Q: The target is RelE, an addiction module toxin from the Patescibacteria group, with this sequence: MRHSIAKPQFDRDIQRLKQRGKNIEKLISVISIIEQGKKLLPSLRPHKLKGEYGGCWECHIESDWLLIWEFYPNRILLIRTGSHADLFE

My starting binder is a nanobody, numbered sequentially along its chain: QVQLQESGGGLVQAGGSLRLSCAKSGRSSNIYNMGWFRQAPGKEREFVAAIHWVADIANYADSVKGRFTILRDKGMNTAYLQMNSLEPEDTAVYYCAATDLWSPGLRVFDFWGQGTQVTVSS

Predicted complex (target, then binder):
């Protein structure tokens, strides 16, 4: 079990999603599964990232709602969450 | 250093209500979770309620669900515990607690207040 820490940008990402009316509890449930070390459902399409986010993982909370995180020995680092446009533009 | 100060404890009759306050002070910038624990004489300290400041999600011990509500101010400086339908079994010292971990639903906390006595008479 690894508890999460977050980058300051992640908190700003959350506020943006709340302003858009997104259901943050969906994100929380996915983070909880990652913290427990359990496999995410294939429908969330979890995979490792390359390039700018090399070494990080990504999954899809919804089709245009991504979560990016990184594993550490005893923590999950929450990096970014949001639409493809939010994260990659 | 984070410092927590509880207030609002006291004596109340069964069926009554009481609101506890916990003021956070110090220059810590990363408190994401605050909560309440309680300890009755001869018992271990037990979780009561906690709230995640960023996600705005609360969780409660089963024994208080529907009776207690945890609230927070917009400034992230004060958490409140509204306690309704109080029972003699709610008699305890109530402690405010906090952590800088981001995870919601935590029941293990790092920073603690001094406690405030709540006594419910029948």
């Amino acid at each position: 079990m690894r508890h999460s820490i977050a980058k300051p940008q992640f908190d700003r990402d959350i506020q943006r999603l709340k302003q858009r009316g997104k259901n943050i509890e969906k994100l929380i449930s996915v983070i909880s599964i990652i913290e427990q070390g359990k496999k995410l459902l294939p429908s969330l399409r979890p995979h490792k990232l390359k390039g700018e986010y090399g070494g990080c993982w990504e999954c899809h909370i919804e089709s245009d709602w991504l979560l990016i995180w990184e594993f550490y020995p005893n923590r999950i680092l929450l990096i970014r969450t949001g639409s493809h446009a939010d994260l990659f533009e | 250093q984070v410092q927590l100060q509880e207030s609002g404890g006291g004596l109340v009759q069964a069926g009554g209500s009481l609101r506890l306050s916990c003021a956070k002070s110090g220059r810590s910038s990363n408190i994401y979770n605050m909560g309440w624990f309680r300890q009755a004489p001869g018992k271990e300290r037990e979780f009561v309620a906690a709230i995640h400041w960023v996600a705005d999600i609360a969780n409660y011990a089963d024994s208080v669900k529907g009776r207690f509500t945890i609230l927070r101010d917009k400034g992230m400086n004060t958490a409140y515990l509204q306690m309704n339908s109080l029972e003699p079994e709610d008699t305890a010292v109530y402690y405010c607690a906090a952590t800088d971990l981001w995870s919601p639903g935590l029941r293990v906390f790092d920073f603690w207040g001094q406690g405030t006595q709540v006594t419910v008479s029948s």

Where does it sit on the target?

A: It covers a mostly helical surface, including the target's hydrophobic Phe10, Ile14, Ile28 and Ile31 and charged Asp11, Lys18 and Glu35. The site also takes in the loop from His3 to Lys7 and the strand residues Arg75 and Leu78. All structures and outcomes here come from computed predictions, not measurements.

Q: Are V54Y, L101S and L106N tolerated together without loss of affinity?

A: No, predicted affinity falls. The binder's Val54 lies against target Ile14, Leu101 against target His3 and Arg75, and Leu106 against that same histidine. The mutant cannot be placed reliably. Trading leucines for polar residues may remove useful packing, but no single mutation can be blamed.

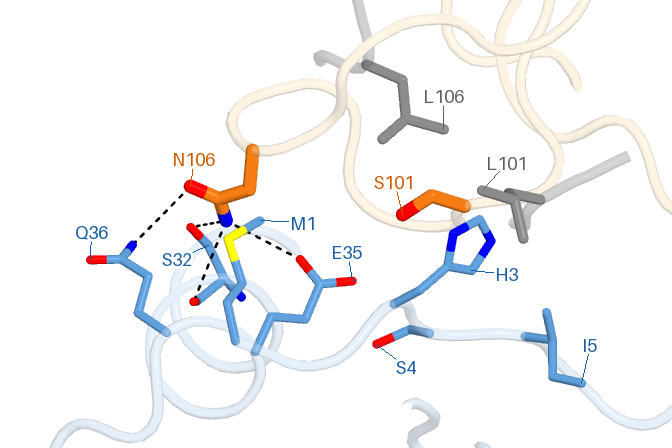
L101S and L106N near target His3, Ser4 and Glu35, with old side chains gray, new ones orange and target residues blue. Here and below, any dashes link polar atoms that lie close in one sampled model; only those that persist from model to model count as bonds in the text.

Q: Is the I57Q, L101V mutant a poorer binder than the start?

A: Yes, it is predicted to be poorer. The binder's Ile57 only grazes target Glu25 and Ile28, while Leu101 rests on target His3 and Arg75. Valine may be too short to do the same, though there is no dependable pose to confirm it.

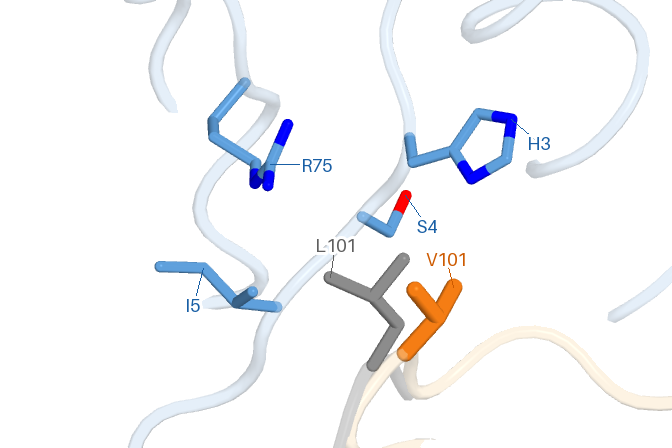
L101V beside target His3, Ser4, Ile5 and Arg75.

Q: Would ordering D56E give me a better binder than I have now?

A: Yes, a better one by prediction, and it becomes the working design. Asp56, in the binder's CDR2, hardly reaches target Lys18, whereas Glu56 forms a salt bridge with it. The extra methylene probably brings the same negative charge within range. The binder's Trp102 also gains packing against target Ser4.

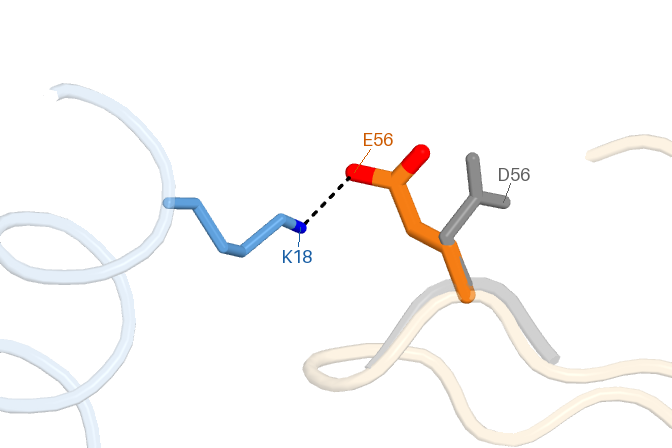
D56E beside target Lys18.

Q: I'm deciding whether to order S103L with V108L. Does that bind better or worse than the working design?

A: Better; computed binding improves, and both are kept. The binder's Ser103 hydrogen-bonds to target Glu35, while Leu103 instead nestles against target Ile28, Ile31, Ser32 and Glu35. Val108 has no consistent partner, but Leu108 reaches target His3. Both plausibly bury more nonpolar surface, and the credit cannot be divided.

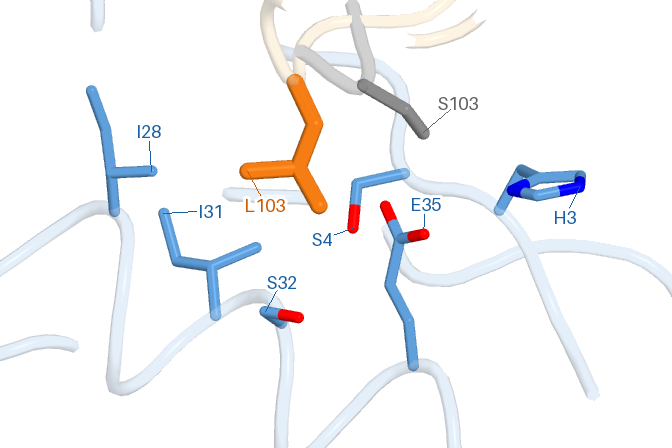
S103L among target Ile28, Ile31, Ser32 and Glu35.

Q: After I57Y and L103V, does the binder attach better than before?

A: No, it is expected to attach far less well, and no trustworthy pose emerges. Valine may fall short of the target helix that the binder's Leu103 covers. Tyrosine could also crowd target Glu25 and Ile28, which the binder's Ile57 merely brushes.

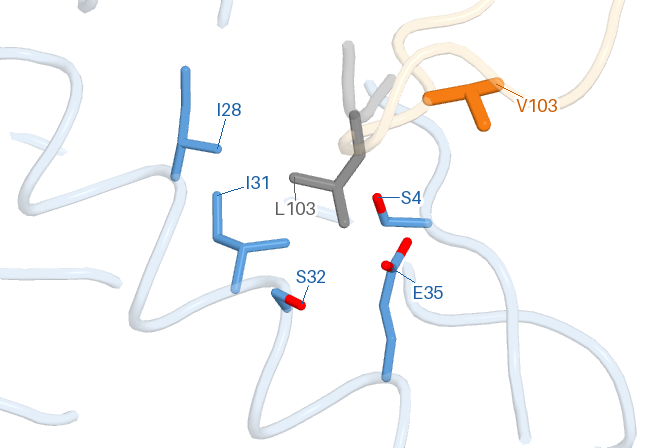
L103V near target Ile28, Ile31, Ser32 and Glu35.

Q: Would Y32T with L101I make the binder better?

A: Probably not; the prediction looks far worse. Tyr32, in the binder's CDR1, packs against target Ala6 and Asp11, hydrogen-bonding to the alanine's backbone and to the aspartate. Threonine likely lacks that reach, and isoleucine's earlier branching may fit target His3 and Arg75 less well than leucine does. The mutant's own contacts are uncertain.

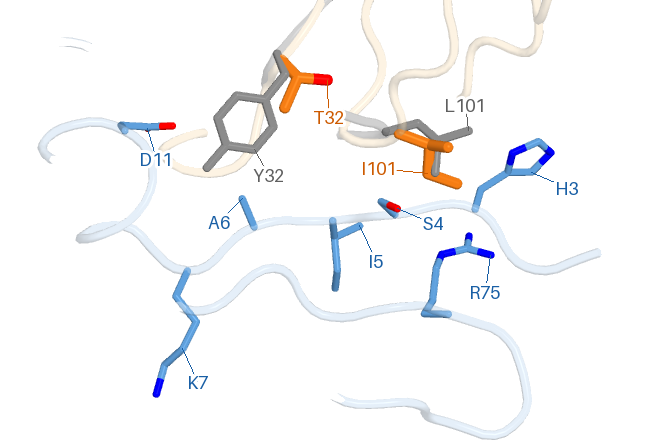
L101I and Y32T laid onto the earlier design's pose, near target His3, Ala6, Asp11 and Arg75.

Q: Are D100F, L103E and L106S tolerated without loss of affinity?

A: No, modelled affinity drops sharply, with no reliable pose. The binder's Asp100 only skims target Ser4 and Ile5, but Leu103 covers target Ile28 and Ile31, and Leu106 meets target His3. Glu103 would put a negative charge beside those isoleucines and target Glu35, one plausible cause among these changes.

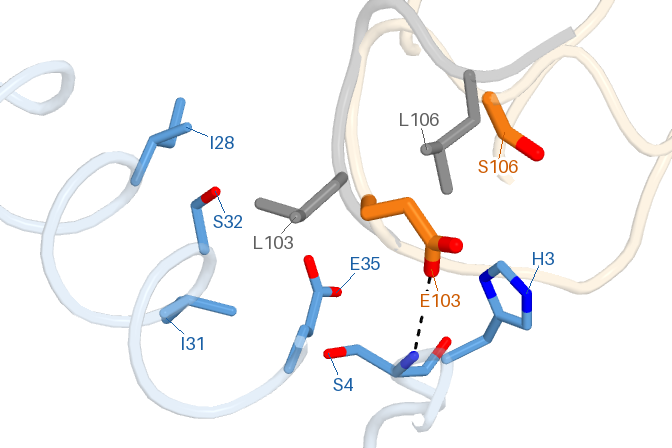
L103E and L106S near target His3, Ile28, Ile31 and Glu35.

Q: Is the D100Q, L101K mutant a poorer binder than the working design?

A: Yes, poorer in the prediction. The binder's Gln100 loses the aspartate's faint contact with target Ser4 and Ile5. Lys101 keeps target His3 but loses Arg75, perhaps because like charges repel. The binder's Pro104, Leu106 and Leu108 also lose their packing, although its Ile57 settles against target Glu25.

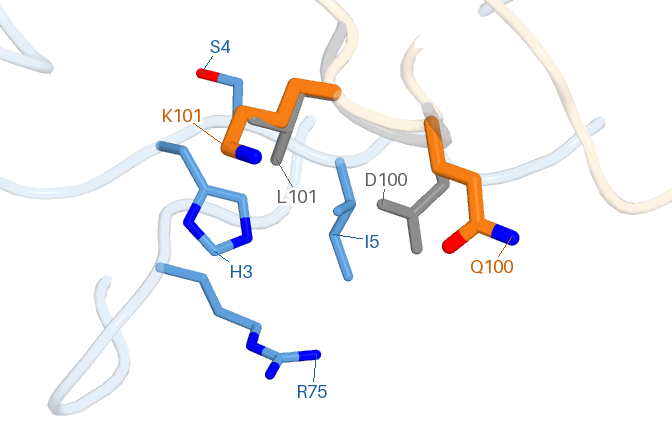
L101K and D100Q beside target His3, Ser4, Ile5 and Arg75.

Q: Would ordering E56R with L101E give me a better binder?

A: No, a much worse one is predicted, and its placement is unclear. The binder's Glu56, now only lightly touching target Lys18, gives way to a positive charge that could repel that lysine. Glu101 might seem to suit target Arg75, but it sacrifices the leucine's nonpolar surface there and at target His3. Either change could be responsible.

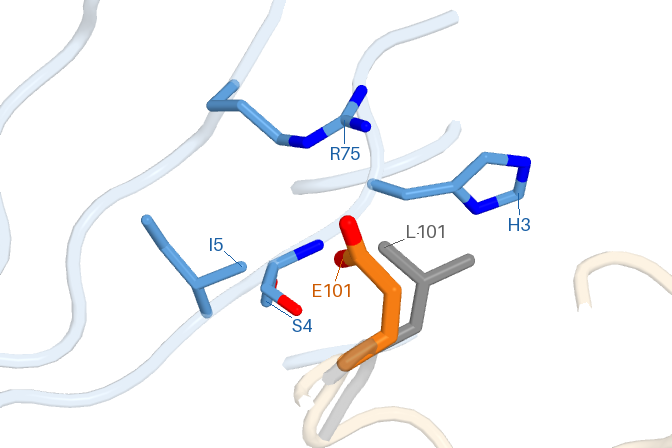
L101E laid onto the earlier design's pose, near target His3 and Arg75.

Q: I'm considering P104Y. Does it bind better or worse than the working design?

A: Worse; predicted binding drops a long way. The binder's Pro104 sits on target Ile28, whereas Tyr104 only brushes target His3 and Glu35. Packing also disappears between binder Tyr32 and target Ala6, and between binder Leu106 and target His3. Proline's compact, rigid ring probably shapes CDR3 as well as supplying a contact.

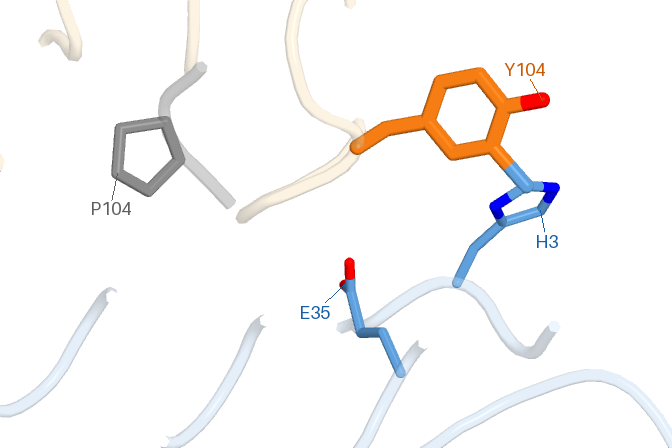
P104Y near target His3 and Glu35, with the old binder laid onto the new pose.

Q: After Y32H, does the binder attach better than before?

A: Yes, it attaches better in the model, and Y32H is carried forward. The binder's His32 still packs against target Ala6 and Asp11 and hydrogen-bonds to the aspartate, though the bond to the alanine's backbone goes. Meanwhile the binder's Trp102 gains a hydrogen bond to target Asp11. The smaller ring may help both side chains share that carboxylate.

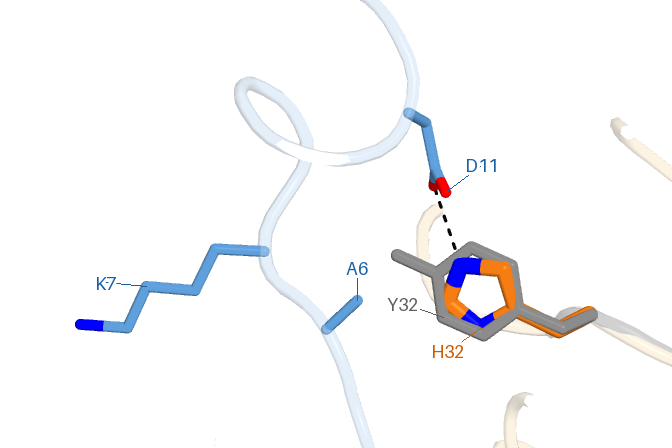
Y32H beside target Ala6, Lys7 and Asp11.

Q: Would G105R make the binder better?

A: Probably not; it is computed to be worse. The binder's Gly105 has no lasting contact, while Arg105 lies against target Met1 and Glu35 and forms a salt bridge with the latter. However, binder Pro104 comes off target Ile28. The loop may need glycine's backbone freedom more than it needs an ion pair.

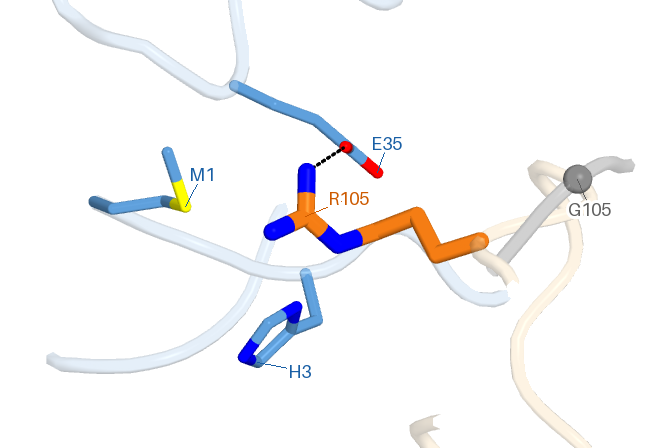
G105R near target Met1, His3 and Glu35.

Q: Is P104Y together with L108P tolerated without loss of affinity?

A: No, affinity is predicted to decline. The binder's Pro104 and Leu108 rest on target Ile28 and His3 respectively, and neither replacement holds a stable contact. Binder His32 also leaves target Ala6. New packing of binder Ile57 against target Ile24 and Glu25 apparently fails to compensate.

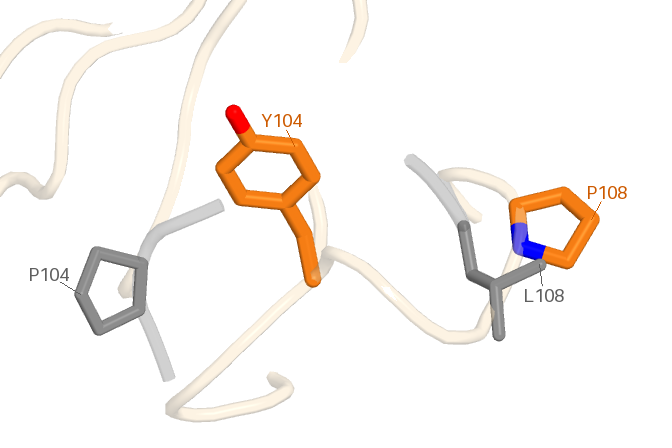
P104Y and L108P, with the old binder laid onto the new pose and no target residue near enough to draw.

Q: Is the L101Y, P104Y, L108M mutant a poorer binder than the working design?

A: Yes, it is expected to be poorer. The binder's Tyr101 keeps the leucine's contact with target His3, adds Ile5 and Arg75, and hydrogen-bonds to that arginine. Met108 also retains target His3. But Tyr104 gives up target Ile28, and binder His32 loses target Ala6. P104Y is the likeliest culprit, since it is harmful alone.

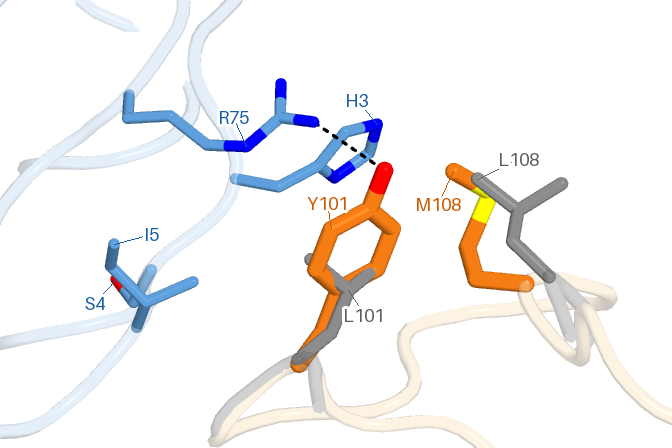
L101Y and L108M beside target His3, Ile5 and Arg75.

Q: Would ordering N30V give me a better binder than I have now?

A: No, the prediction is about equivalent, so Asn30 stays. This CDR1 residue scarcely meets target Ala6 and Pro8, and valine finds no regular partner. Binder His32 loses its packing on target Ala6, with little apparent cost.

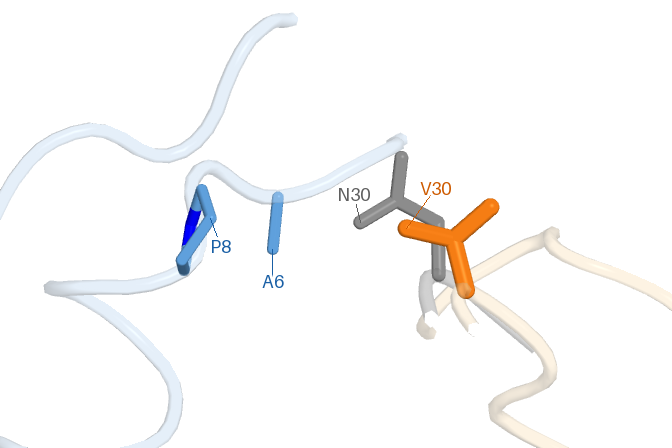
N30V near target Ala6 and Pro8.

Q: I'm weighing W53L, A55T and D100E together. Does that mutant bind better or worse?

A: Better; modelled binding improves, and all three join the working design. Binder position 53 has no persistent contact either way. Ala55 grazes target Lys18, while Thr55 also grazes target Ile14 and Ile24. Glu100, like the aspartate, just skims target Ser4 and Ile5. These faint contacts do not explain the gain.

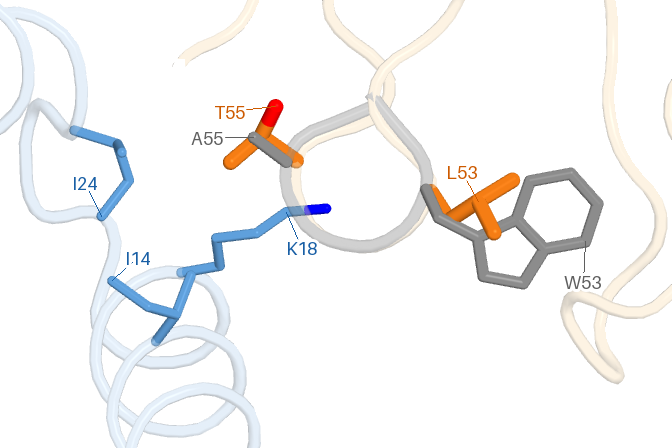
A55T and W53L with target Ile14, Lys18 and Ile24.

Q: After W102F, does the binder attach better than before?

A: No, it is predicted to attach less well. The binder's Phe102 keeps the backbone hydrogen bond with target Ser4 and still packs among target Phe10, Ile14, Ile28, Ile31 and Leu78. It loses target Ala6 and, lacking tryptophan's ring NH, the hydrogen bond to target Asp11. The binder's Pro104 and Leu106 also lose their packing, while its Thr55 gains target Ile24. Tryptophan seems to suit this site by combining bulk with a hydrogen-bond donor.

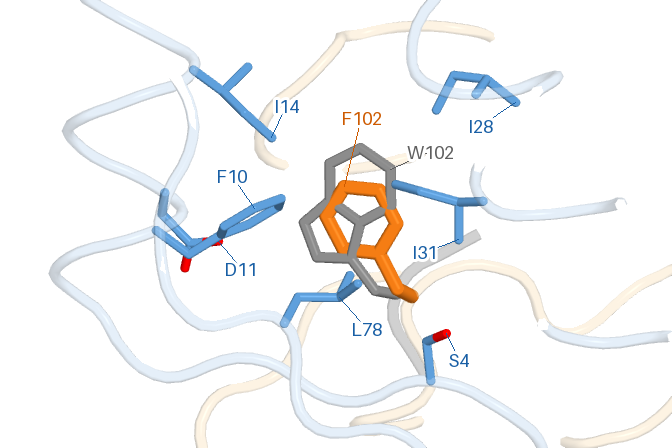
W102F among target Phe10, Asp11, Ile14, Ile28, Ile31 and Leu78.

Q: Which design comes out best overall?

A: The one carrying Y32H, W53L, A55T, D56E, D100E, S103L and V108L. It is predicted to bind far better than the start, with a confidently modelled interface. Its sequence is: QVQLQESGGGLVQAGGSLRLSCAKSGRSSNIHNMGWFRQAPGKEREFVAAIHLVTEIANYADSVKGRFTILRDKGMNTAYLQMNSLEPEDTAVYYCAATELWLPGLRLFDFWGQGTQVTVSS

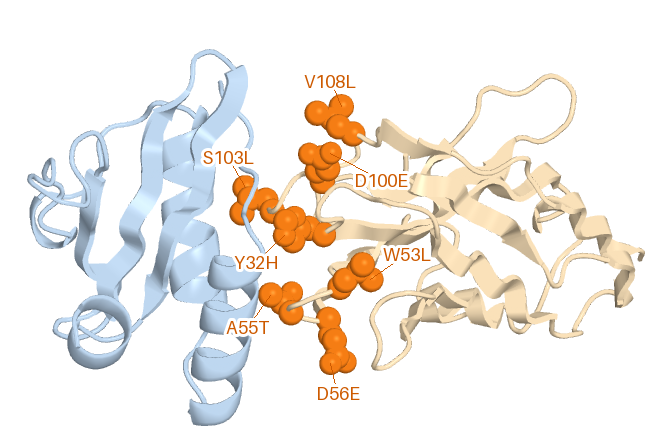
The whole final complex, with the target pale blue, the binder pale orange and side chains that differ from the start as orange spheres.

Q: What does this target want from a binder?

A: The predictions favor a largely hydrophobic CDR3. The binder's Trp102 occupies the nonpolar patch while hydrogen-bonding to target Ser4 and Asp11. Leu103 and Pro104 cover the helix around target Ile28, and leucines at binder positions 101, 106 and 108 gather around target His3.

Beside that core, they favor polar partners of suitable size: the binder's His32 for target Asp11, and its Glu56 for target Lys18. In the final model, binder Asn30 also hydrogen-bonds to target Ala6 and Asp11, and binder Val54 rests on target Asp11 and Ile14.

They disfavor phenylalanine at binder position 102, tyrosine at 104 and arginine at 105, despite the arginine's salt bridge. Mutants that replace Leu101 or Leu103, or that introduce Thr32 or Arg56, also fare worse, though always alongside other mutations. A new contact appears most useful when it leaves the existing CDR3 packing intact.